The starting design is a 64-residue minibinder with three helices, set against YiiM, a MOSC domain-containing protein from Gammaproteobacteria.

Target sequence: MIPLKELLAAVPQQGVVQWIGVRPALRADMIVVEEVEARREAGLTGDHARPSPRNSRQVTFIQWEHLAVVSALIGRPLEPQDLRRNIAVSGINLFSLKNRQFQIGDALFETTGWCQPCSRLEERLGKGTFQAMRGHGGITARALNGGVIRLGDSLTVVE

Starting binder sequence: MRRTDADLDFDDAAVDALDHVRRVVTPGTSDAELRRQTREAADYFQVDPADRARVLAVLLEEAR

The predicted pose of the binder on its target:
Amino acid sequence: MIPLKELLAAVPQQGVVQWIGVRPALRADMIVVEEVEARREAGLTGDHARPSPRNSRQVTFIQWEHLAVVSALIGRPLEPQDLRRNIAVSGINLFSLKNRQFQIGDALFETTGWCQPCSRLEERLGKGTFQAMRGHGGITARALNGGVIRLGDSLTVVE
Amino acid sequence: MRRTDADLDFDDAAVDALDHVRRVVTPGTSDAELRRQTREAADYFQVDPADRARVLAVLLEEAR
Repeated sequence: MIPLKELLAAVPQQGVVQWIGVRPALRADMIVVEEVEARREAGLTGDHARPSPRNSRQVTFIQWEHLAVVSALIGRPLEPQDLRRNIAVSGINLFSLKNRQFQIGDALFETTGWCQPCSRLEERLGKGTFQAMRGHGGITARALNGGVIRLGDSLTVVE
Repeated sequence: MRRTDADLDFDDAAVDALDHVRRVVTPGTSDAELRRQTREAADYFQVDPADRARVLAVLLEEAR
């Protein structure tokens, strides 16, 4: 019998970076890019996120598969830029990154929490989107070490 | 000149909380209700404890 603690700790999947976007200023539209530099404790180059060790939302990640889930729940098409997360990752359950460090190339991250939906989401995407995003809104992270992130890169949990 | 949230050096969590509270409060909202709404939003959006007083101060000033 495998102890529950060992089952919860096992993360056999690896993620794949499917989409990258940055917002150059608060309330600006997403700019879609094919690569981006993560900077230690300063988020992503070209992104508006405050470059501070205290900032728990230096980089945001969303599970790629959840775009289709949210789209289905609200009954309308979605594009990744509509959700305003920086990096969409497929092939791994982002919930399994809770309280962990994870790596994409040389870039090292620590999960800091859930990326909660906000009330402005309903203005942009329609009534009901707030609830549809709960559990599907992704995670927030701090950049512990910098590096370049590219489409197709693998995301792995670090022990 | 009016200052933006970016001029006040707020991160996204603080801005989400500010945006929410600004949308639900009205000129008639009491200070007590404003404080309650701000605390609830700051908890929900996980605003850094070091920023919470600044978020509240901005909202109180705007309500005057």

The binder's opening loop and first helix lay a series of aspartates along an arginine-rich surface that includes target R23, R27, R50, R57 and R120. On its second helix, Y44 and F45 rest against target Q116, C118 and F130, while D48 and D51 reach back to the arginines. All structures and binding effects described here come from computational prediction, with no laboratory measurement behind them. Each round edits the best design so far, called the baseline.

## Round 1: R22E

Binder R22, on the first helix, sits near another positive charge, target R27. Does R22E do anything to predicted binding? Yes, it weakens it. The variant finds no reliable placement, so no contacts explain why an apparently complementary charge does worse.

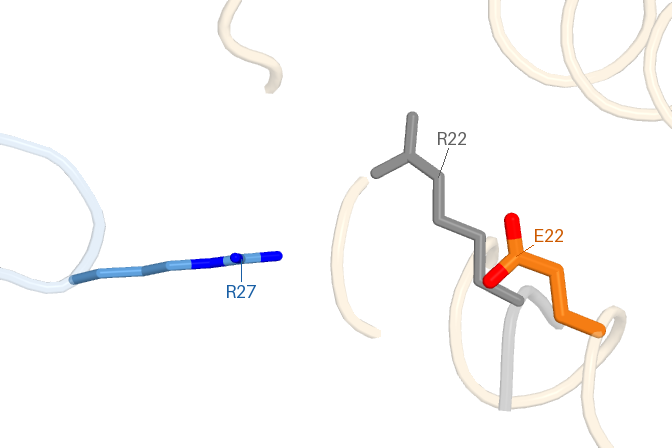
R22E beside target R27, with the old side chain in gray, the new one in orange and the target in blue. Throughout, dashed lines are the polar contacts of just the one model drawn; some don't hold up in repeat predictions, and the text doesn't count them.

## Round 2: D9E and D12F

Loop residue D9 pairs with target R50, while D12 on the first helix pairs with target R23 and hydrogen-bonds to target H48. Which is predicted to bind more strongly, the D9E and D12F variant or the baseline? The baseline. The variant's position is uncertain. Losing the charge at position 12 may matter, but the edits cannot be separated.

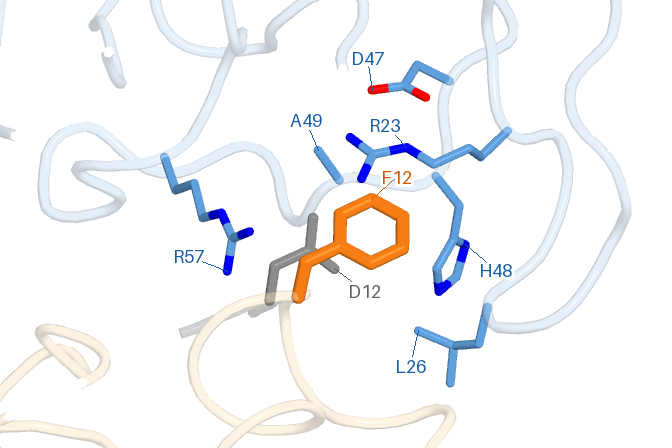
D12F among target R23, L26, H48 and R57.

## Round 3: D11N

Binder D11, just before the first helix, rests against target R50. True or false: D11N would boost predicted affinity? True, it goes up, and this variant becomes the baseline.

N11 hydrogen-bonds to target N55. Binder D48 switches its salt bridge from target R54 to target R50 and gains hydrogen bonds to target S56, while the backbone of binder F45 loses its bond to target R57. An amide can donate hydrogen bonds as a carboxylate cannot, which may help seat the binder against this target loop.

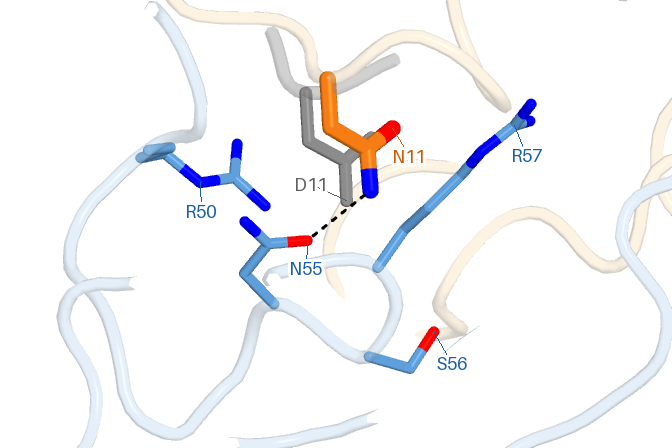
D11N with target R50, N55, S56 and R57.

## Round 4: F10Y and F45Y

Loop residue F10 grazes target R50, and F45 on the second helix leans on target C118. Where should a variant with F10Y and F45Y rank in predicted binding? About level with the baseline, which stays.

Y10 makes no lasting contact, while Y45 keeps its packing and hydrogen-bonds to the backbone of target S119. Binder H20 also bonds to that serine, but binder D9 and D48 each lose a link to target R50. The gains and losses may cancel.

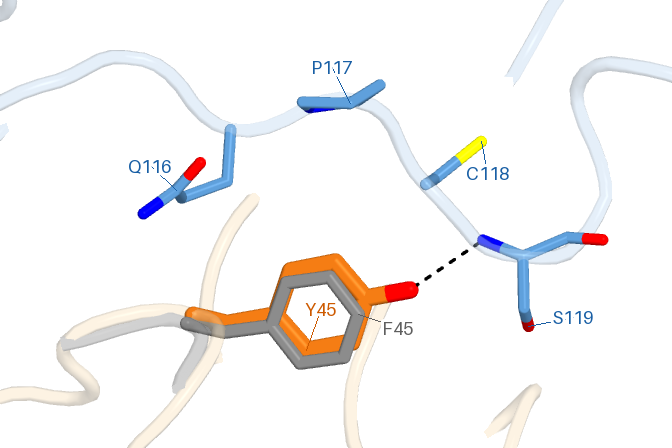
F45Y beside target Q116, P117, C118 and S119.

## Round 5: D12Y, R22Q and Q46N

Binder D12 contacts target R23, H48 and R57, binder R22 lies near target R27, and loop residue Q46 hydrogen-bonds to the backbone of target W114. Do D12Y, R22Q and Q46N change predicted binding? Yes, they weaken it greatly. No dependable complex emerges. Replacing a small acid between arginines with a bulky ring is a plausible cause, though it is not tested alone.

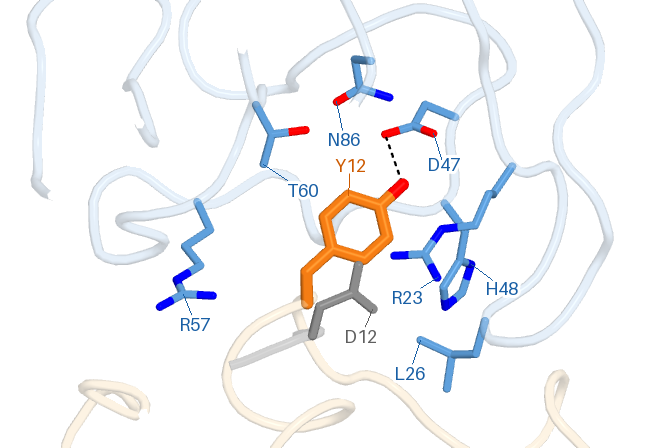
D12Y surrounded by target R23, L26, H48 and R57.

## Round 6: Y44I

On the second helix, Y44 lies against target Q116 and F130. Which should bind more strongly, Y44I or the baseline? The baseline, by a wide predicted margin. The variant has no settled position. A branched aliphatic side chain probably cannot replace the reach and flat face of a ring here.

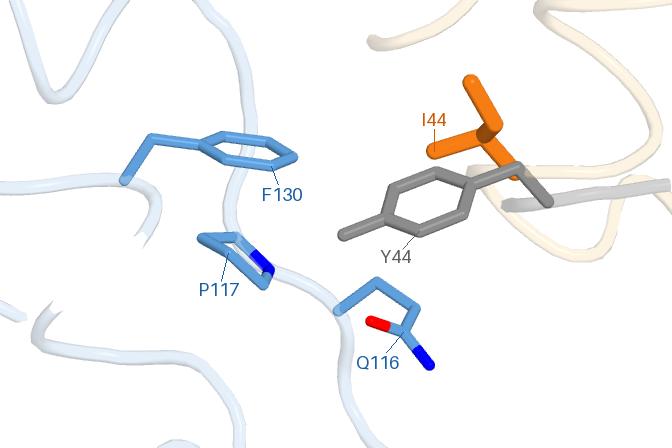
Y44I facing target Q116, P117 and F130.

## Round 7: V15F and D19N

On the first helix, V15 touches target L26, and D19 forms salt bridges with target R27 and R120. True or false: V15F with D19N would raise affinity? False; predicted affinity falls sharply. The binder cannot be placed reliably. Crowding at position 15, lost charge at position 19, or both could be responsible.

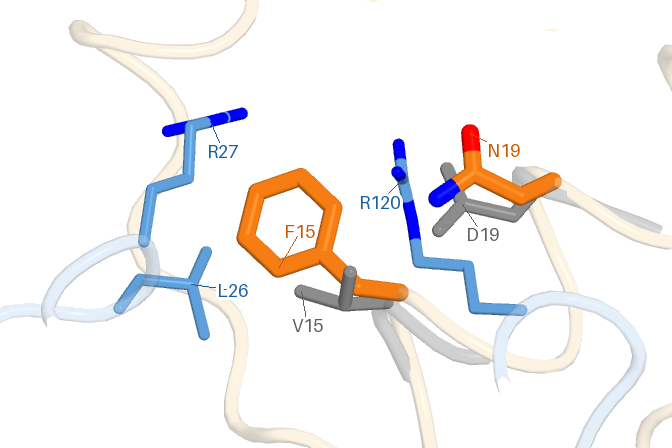
V15F and D19N near target L26, R27 and R120.

## Round 8: R23Y

The binder's own R23, on the first helix, hydrogen-bonds to target S119 and pairs with target E123. How should R23Y rank? Far below the baseline in predicted binding. No clear binding arrangement remains. The edit removes a charge and adds a rigid ring, and that ring may simply fit poorly here.

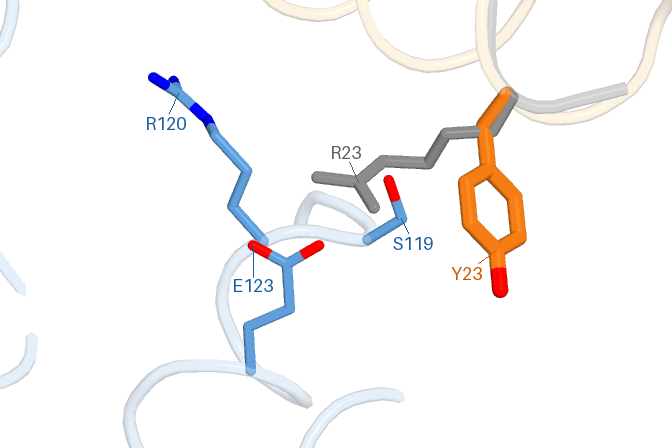
R23Y, laid onto the earlier design's pose, with target S119, R120 and E123.

## Round 9: D5E, V15I and Q46F

Binder D5 pairs with target R27, binder V15 touches target L26, and binder Q46 bonds to the backbone of target W114. Do D5E, V15I and Q46F affect binding at all? Yes, it is predicted to become much weaker. The variant's placement is unresolved. Phenylalanine cannot make glutamine's side-chain hydrogen bonds, but the two conservative edits may also contribute.

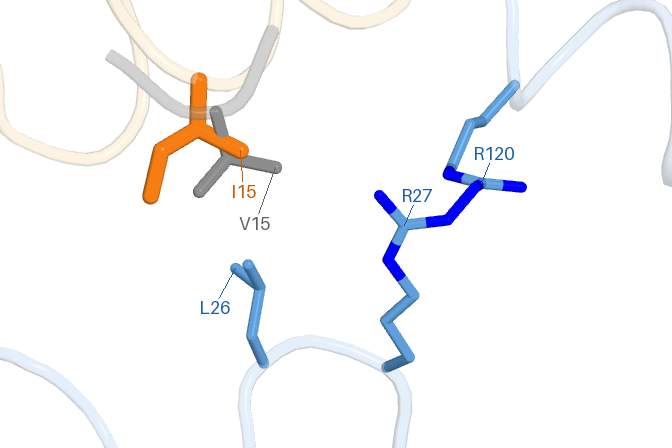
V15I beside target L26, R27 and R120.

## Round 10: L8E, V15R and A63R

Binder L8 in the opening loop and A63 on the third helix have no regular partner, while V15 meets target L26. Which binds more strongly in the prediction, the baseline or a variant with L8E, V15R and A63R? The baseline, by far. The variant lacks a convincing fit. Arginine at position 15 may suit neither the target's leucine nor its nearby arginines, though the other edits could disturb the binder itself.

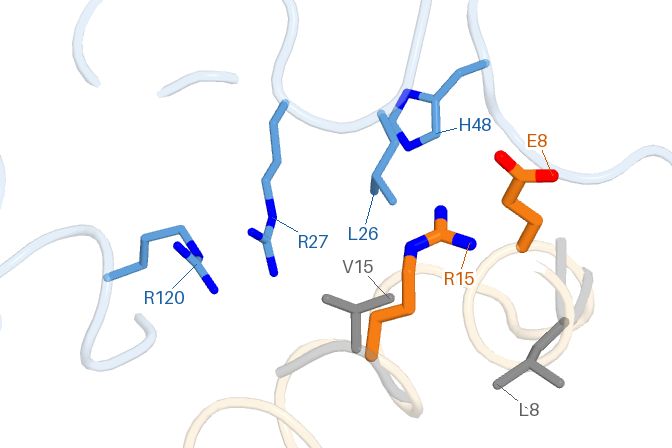
V15R and L8E with target L26, R27, H48 and R120.

## Round 11: F10M, N11L and D51A

Binder F10 brushes target R50, D51 on the third helix pairs with that arginine, and binder N11 bonds to target N55. True or false: F10M, N11L and D51A would improve affinity? False; computed affinity drops steeply. No trustworthy placement results. Stripping two polar groups from beside one target loop is a likely reason, with each edit's share unknown.

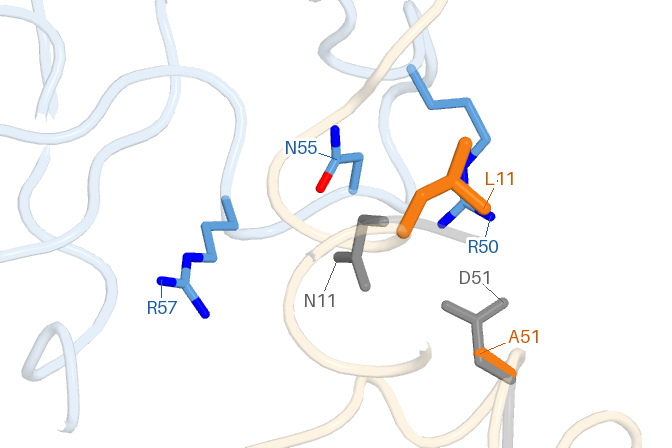
N11L and D51A, laid onto the earlier design's pose, near target R50, N55 and R57.

## Round 12: D12E, Y44W and D51N

Binder D12 and D51 pair with target R23 and R50 respectively, and binder Y44 rests on target Q116 and F130. Where does a variant with D12E, Y44W and D51N rank? Below the baseline in predicted binding. Its contacts are too uncertain to read. Each edit is chemically modest, so exact size or the charge at position 51 may matter.

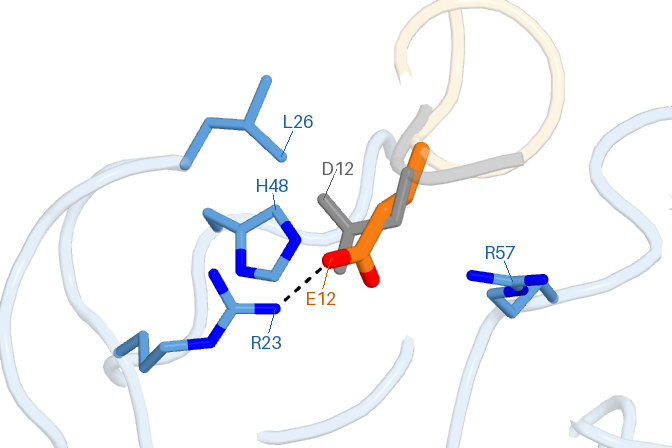
D12E among target R23, L26, H48 and R57.

## Round 13: A13N and F45Y

A13, on the first helix, only skims target R57, and binder F45 sits against target C118. Do A13N and F45Y alter predicted binding? Yes, they strengthen it greatly, and both enter the baseline.

N13 lies against target R57 and hydrogen-bonds to it, and binder D12 gains a salt bridge to the same arginine. Y45 contacts target Q116 and C118 and bonds to the backbone of target P117. F45Y brings no net gain alongside F10Y in round 4, so N13 may be important here, but neither edit is tested alone.

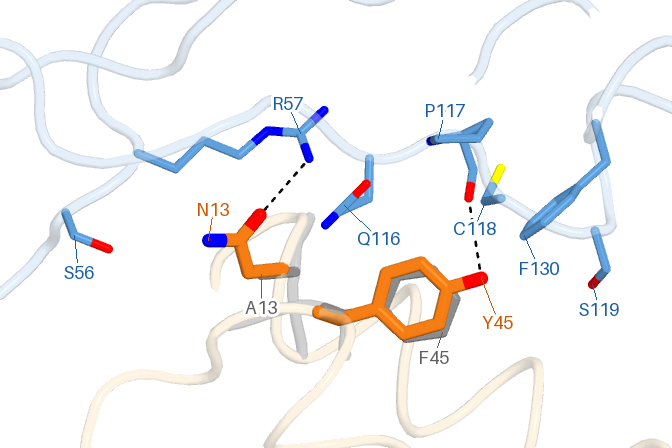
F45Y and A13N with target R57, Q116, P117 and C118.

## Round 14: R23L, Y44F and Q46N

Binder R23 pairs with target E123. Binder Y44 touches target Q116 and F130, also hydrogen-bonding to the glutamine, and binder Q46 bonds to the backbone of target W114. Which should bind more strongly, the baseline or a variant with R23L, Y44F and Q46N? The variant is predicted to be stronger and becomes the baseline.

L23 gives up the salt bridge and nestles against target S119. F44 keeps the packing and its backbone bond to target Q116, and N46 still reaches target W114. Binder H20 and Y45 gain hydrogen bonds to target S119. A better fit around that serine may explain the joint gain.

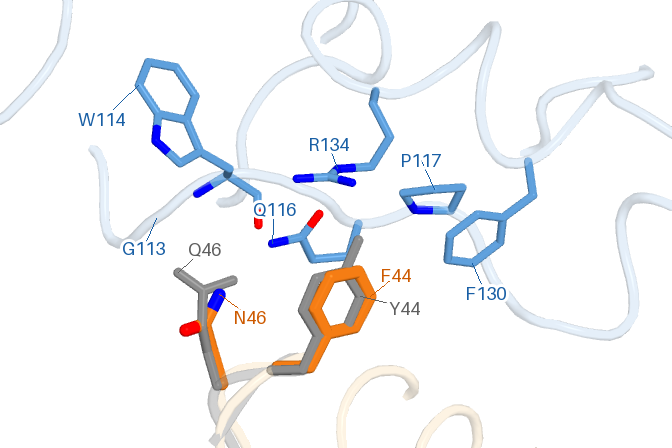
Y44F and Q46N near target W114, Q116, P117 and F130.

## Round 15: L23V

Binder L23 now rests on target S119. True or false: L23V would increase affinity? False; predicted affinity goes down. V23 makes no consistent contact, and binder H20 loses its bond to target S119, although binder A50 now touches target R54. Valine is probably too short to span the gap.

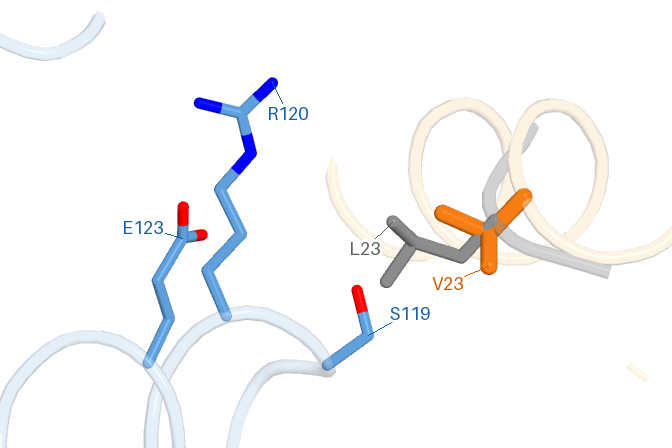
L23V opposite target S119, R120 and E123.

## Round 16: F10A, N11E and D16F

Binder F10 lightly touches target R50, and binder N11 bonds to target N55. D16, on the first helix, pairs with target R57 and contacts target C118. How should a variant with F10A, N11E and D16F rank? Far below the baseline in modelled binding. It adopts no dependable position. Removing the acid at position 16 and restoring one at position 11 are both plausible costs.

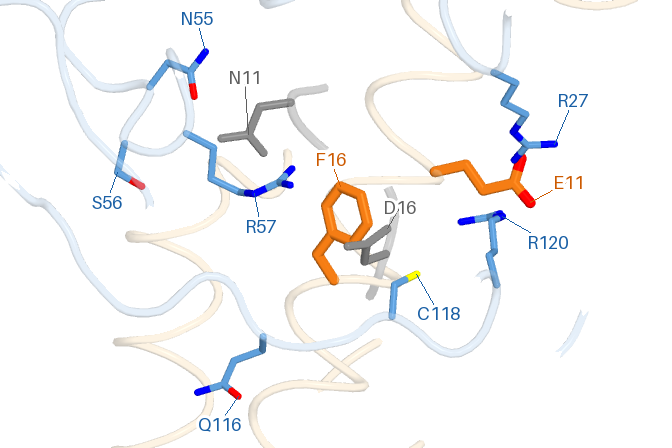
D16F and N11E with target N55, R57, C118 and R120.

## Round 17: D12N, N13G and D16E

Binder D12, N13 and D16 all meet target R57, and D12 also engages target R23 and H48. Do D12N, N13G and D16E make any difference? Yes, predicted binding is far weaker. The complex is poorly defined. Together the edits probably dismantle the cluster around target R57, and glycine may also loosen the helix.

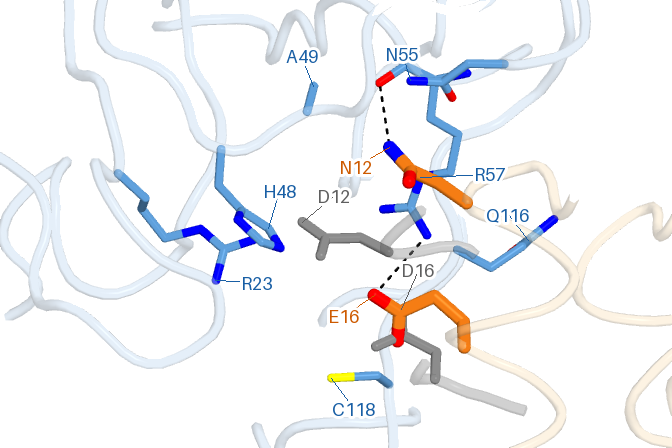
D12N and D16E near target R23, H48, R57 and C118.

## Round 18: V15Q and Y45L

Binder V15 touches target L26. Binder Y45 lies across target Q116, P117 and C118 and bonds to the target backbone at P117 and S119. Which is expected to bind more strongly, the baseline or V15Q with Y45L? The baseline, by a large margin.

Q15 still meets target L26, but L45 retains only target C118. Binder D12 also loses its packing against target H48, binder D16 its salt bridge to target R57, and binder H20 its bond to target S119. This points toward the missing tyrosine without clearing V15Q.

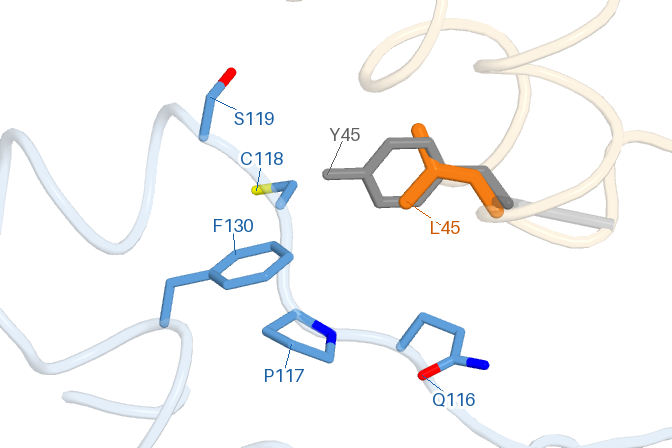
Y45L beside target Q116, P117, C118 and S119.

## Round 19: P27R

Binder P27 sits in the loop after the first helix, with no regular target partner. True or false: P27R would boost affinity? False; predicted affinity stays about level, and the baseline stands. The arginine finds no partner either, probably because this loop lies away from the interface.

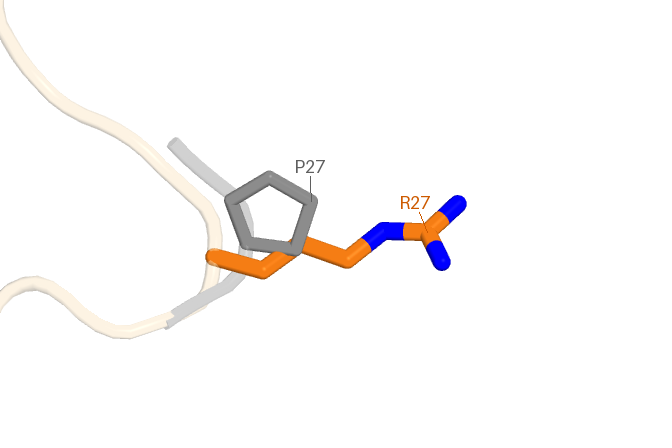
P27R, with no target residue close enough to be drawn.

## The best design and what the target favors

The best design is the one from round 14, carrying D11N, A13N, R23L, Y44F, F45Y and Q46N. It is predicted to bind far better than the start, and its interface is modelled with confidence.

Final binder sequence: MRRTDADLDFNDNAVDALDHVRLVVTPGTSDAELRRQTREAADFYNVDPADRARVLAVLLEEAR

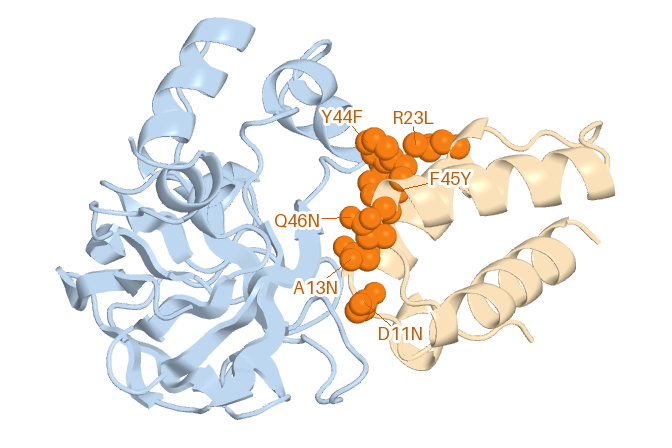
The whole final complex, with the target in pale blue, the binder in pale orange and side chains that differ from the start as orange spheres.

The predictions favor short acids aimed at the target's arginines: binder D12 and D16 at target R57, with D12 also reaching target R23; binder D5 and D19 at target R27, with D19 also reaching target R120; and binder D48 and D51 at target R50. More negative charge is not always better, since R22E does worse and asparagine beats aspartate at position 11. The favored design also has asparagines at positions 13 and 46, hydrogen-bonding to target R57 and W114.

For packing, the predictions favor a six-membered aromatic ring at binder position 44, a tyrosine at 45 that can bond to the target backbone, leucine at 23 and a compact valine at 15. They argue against isoleucine at 44 and against tyrosine or valine at 23, each tested alone. On the less direct evidence of combined edits, they also discourage enlarging position 15, removing the ring at 45, and lengthening or neutralizing the aspartates that pair with the target's arginines.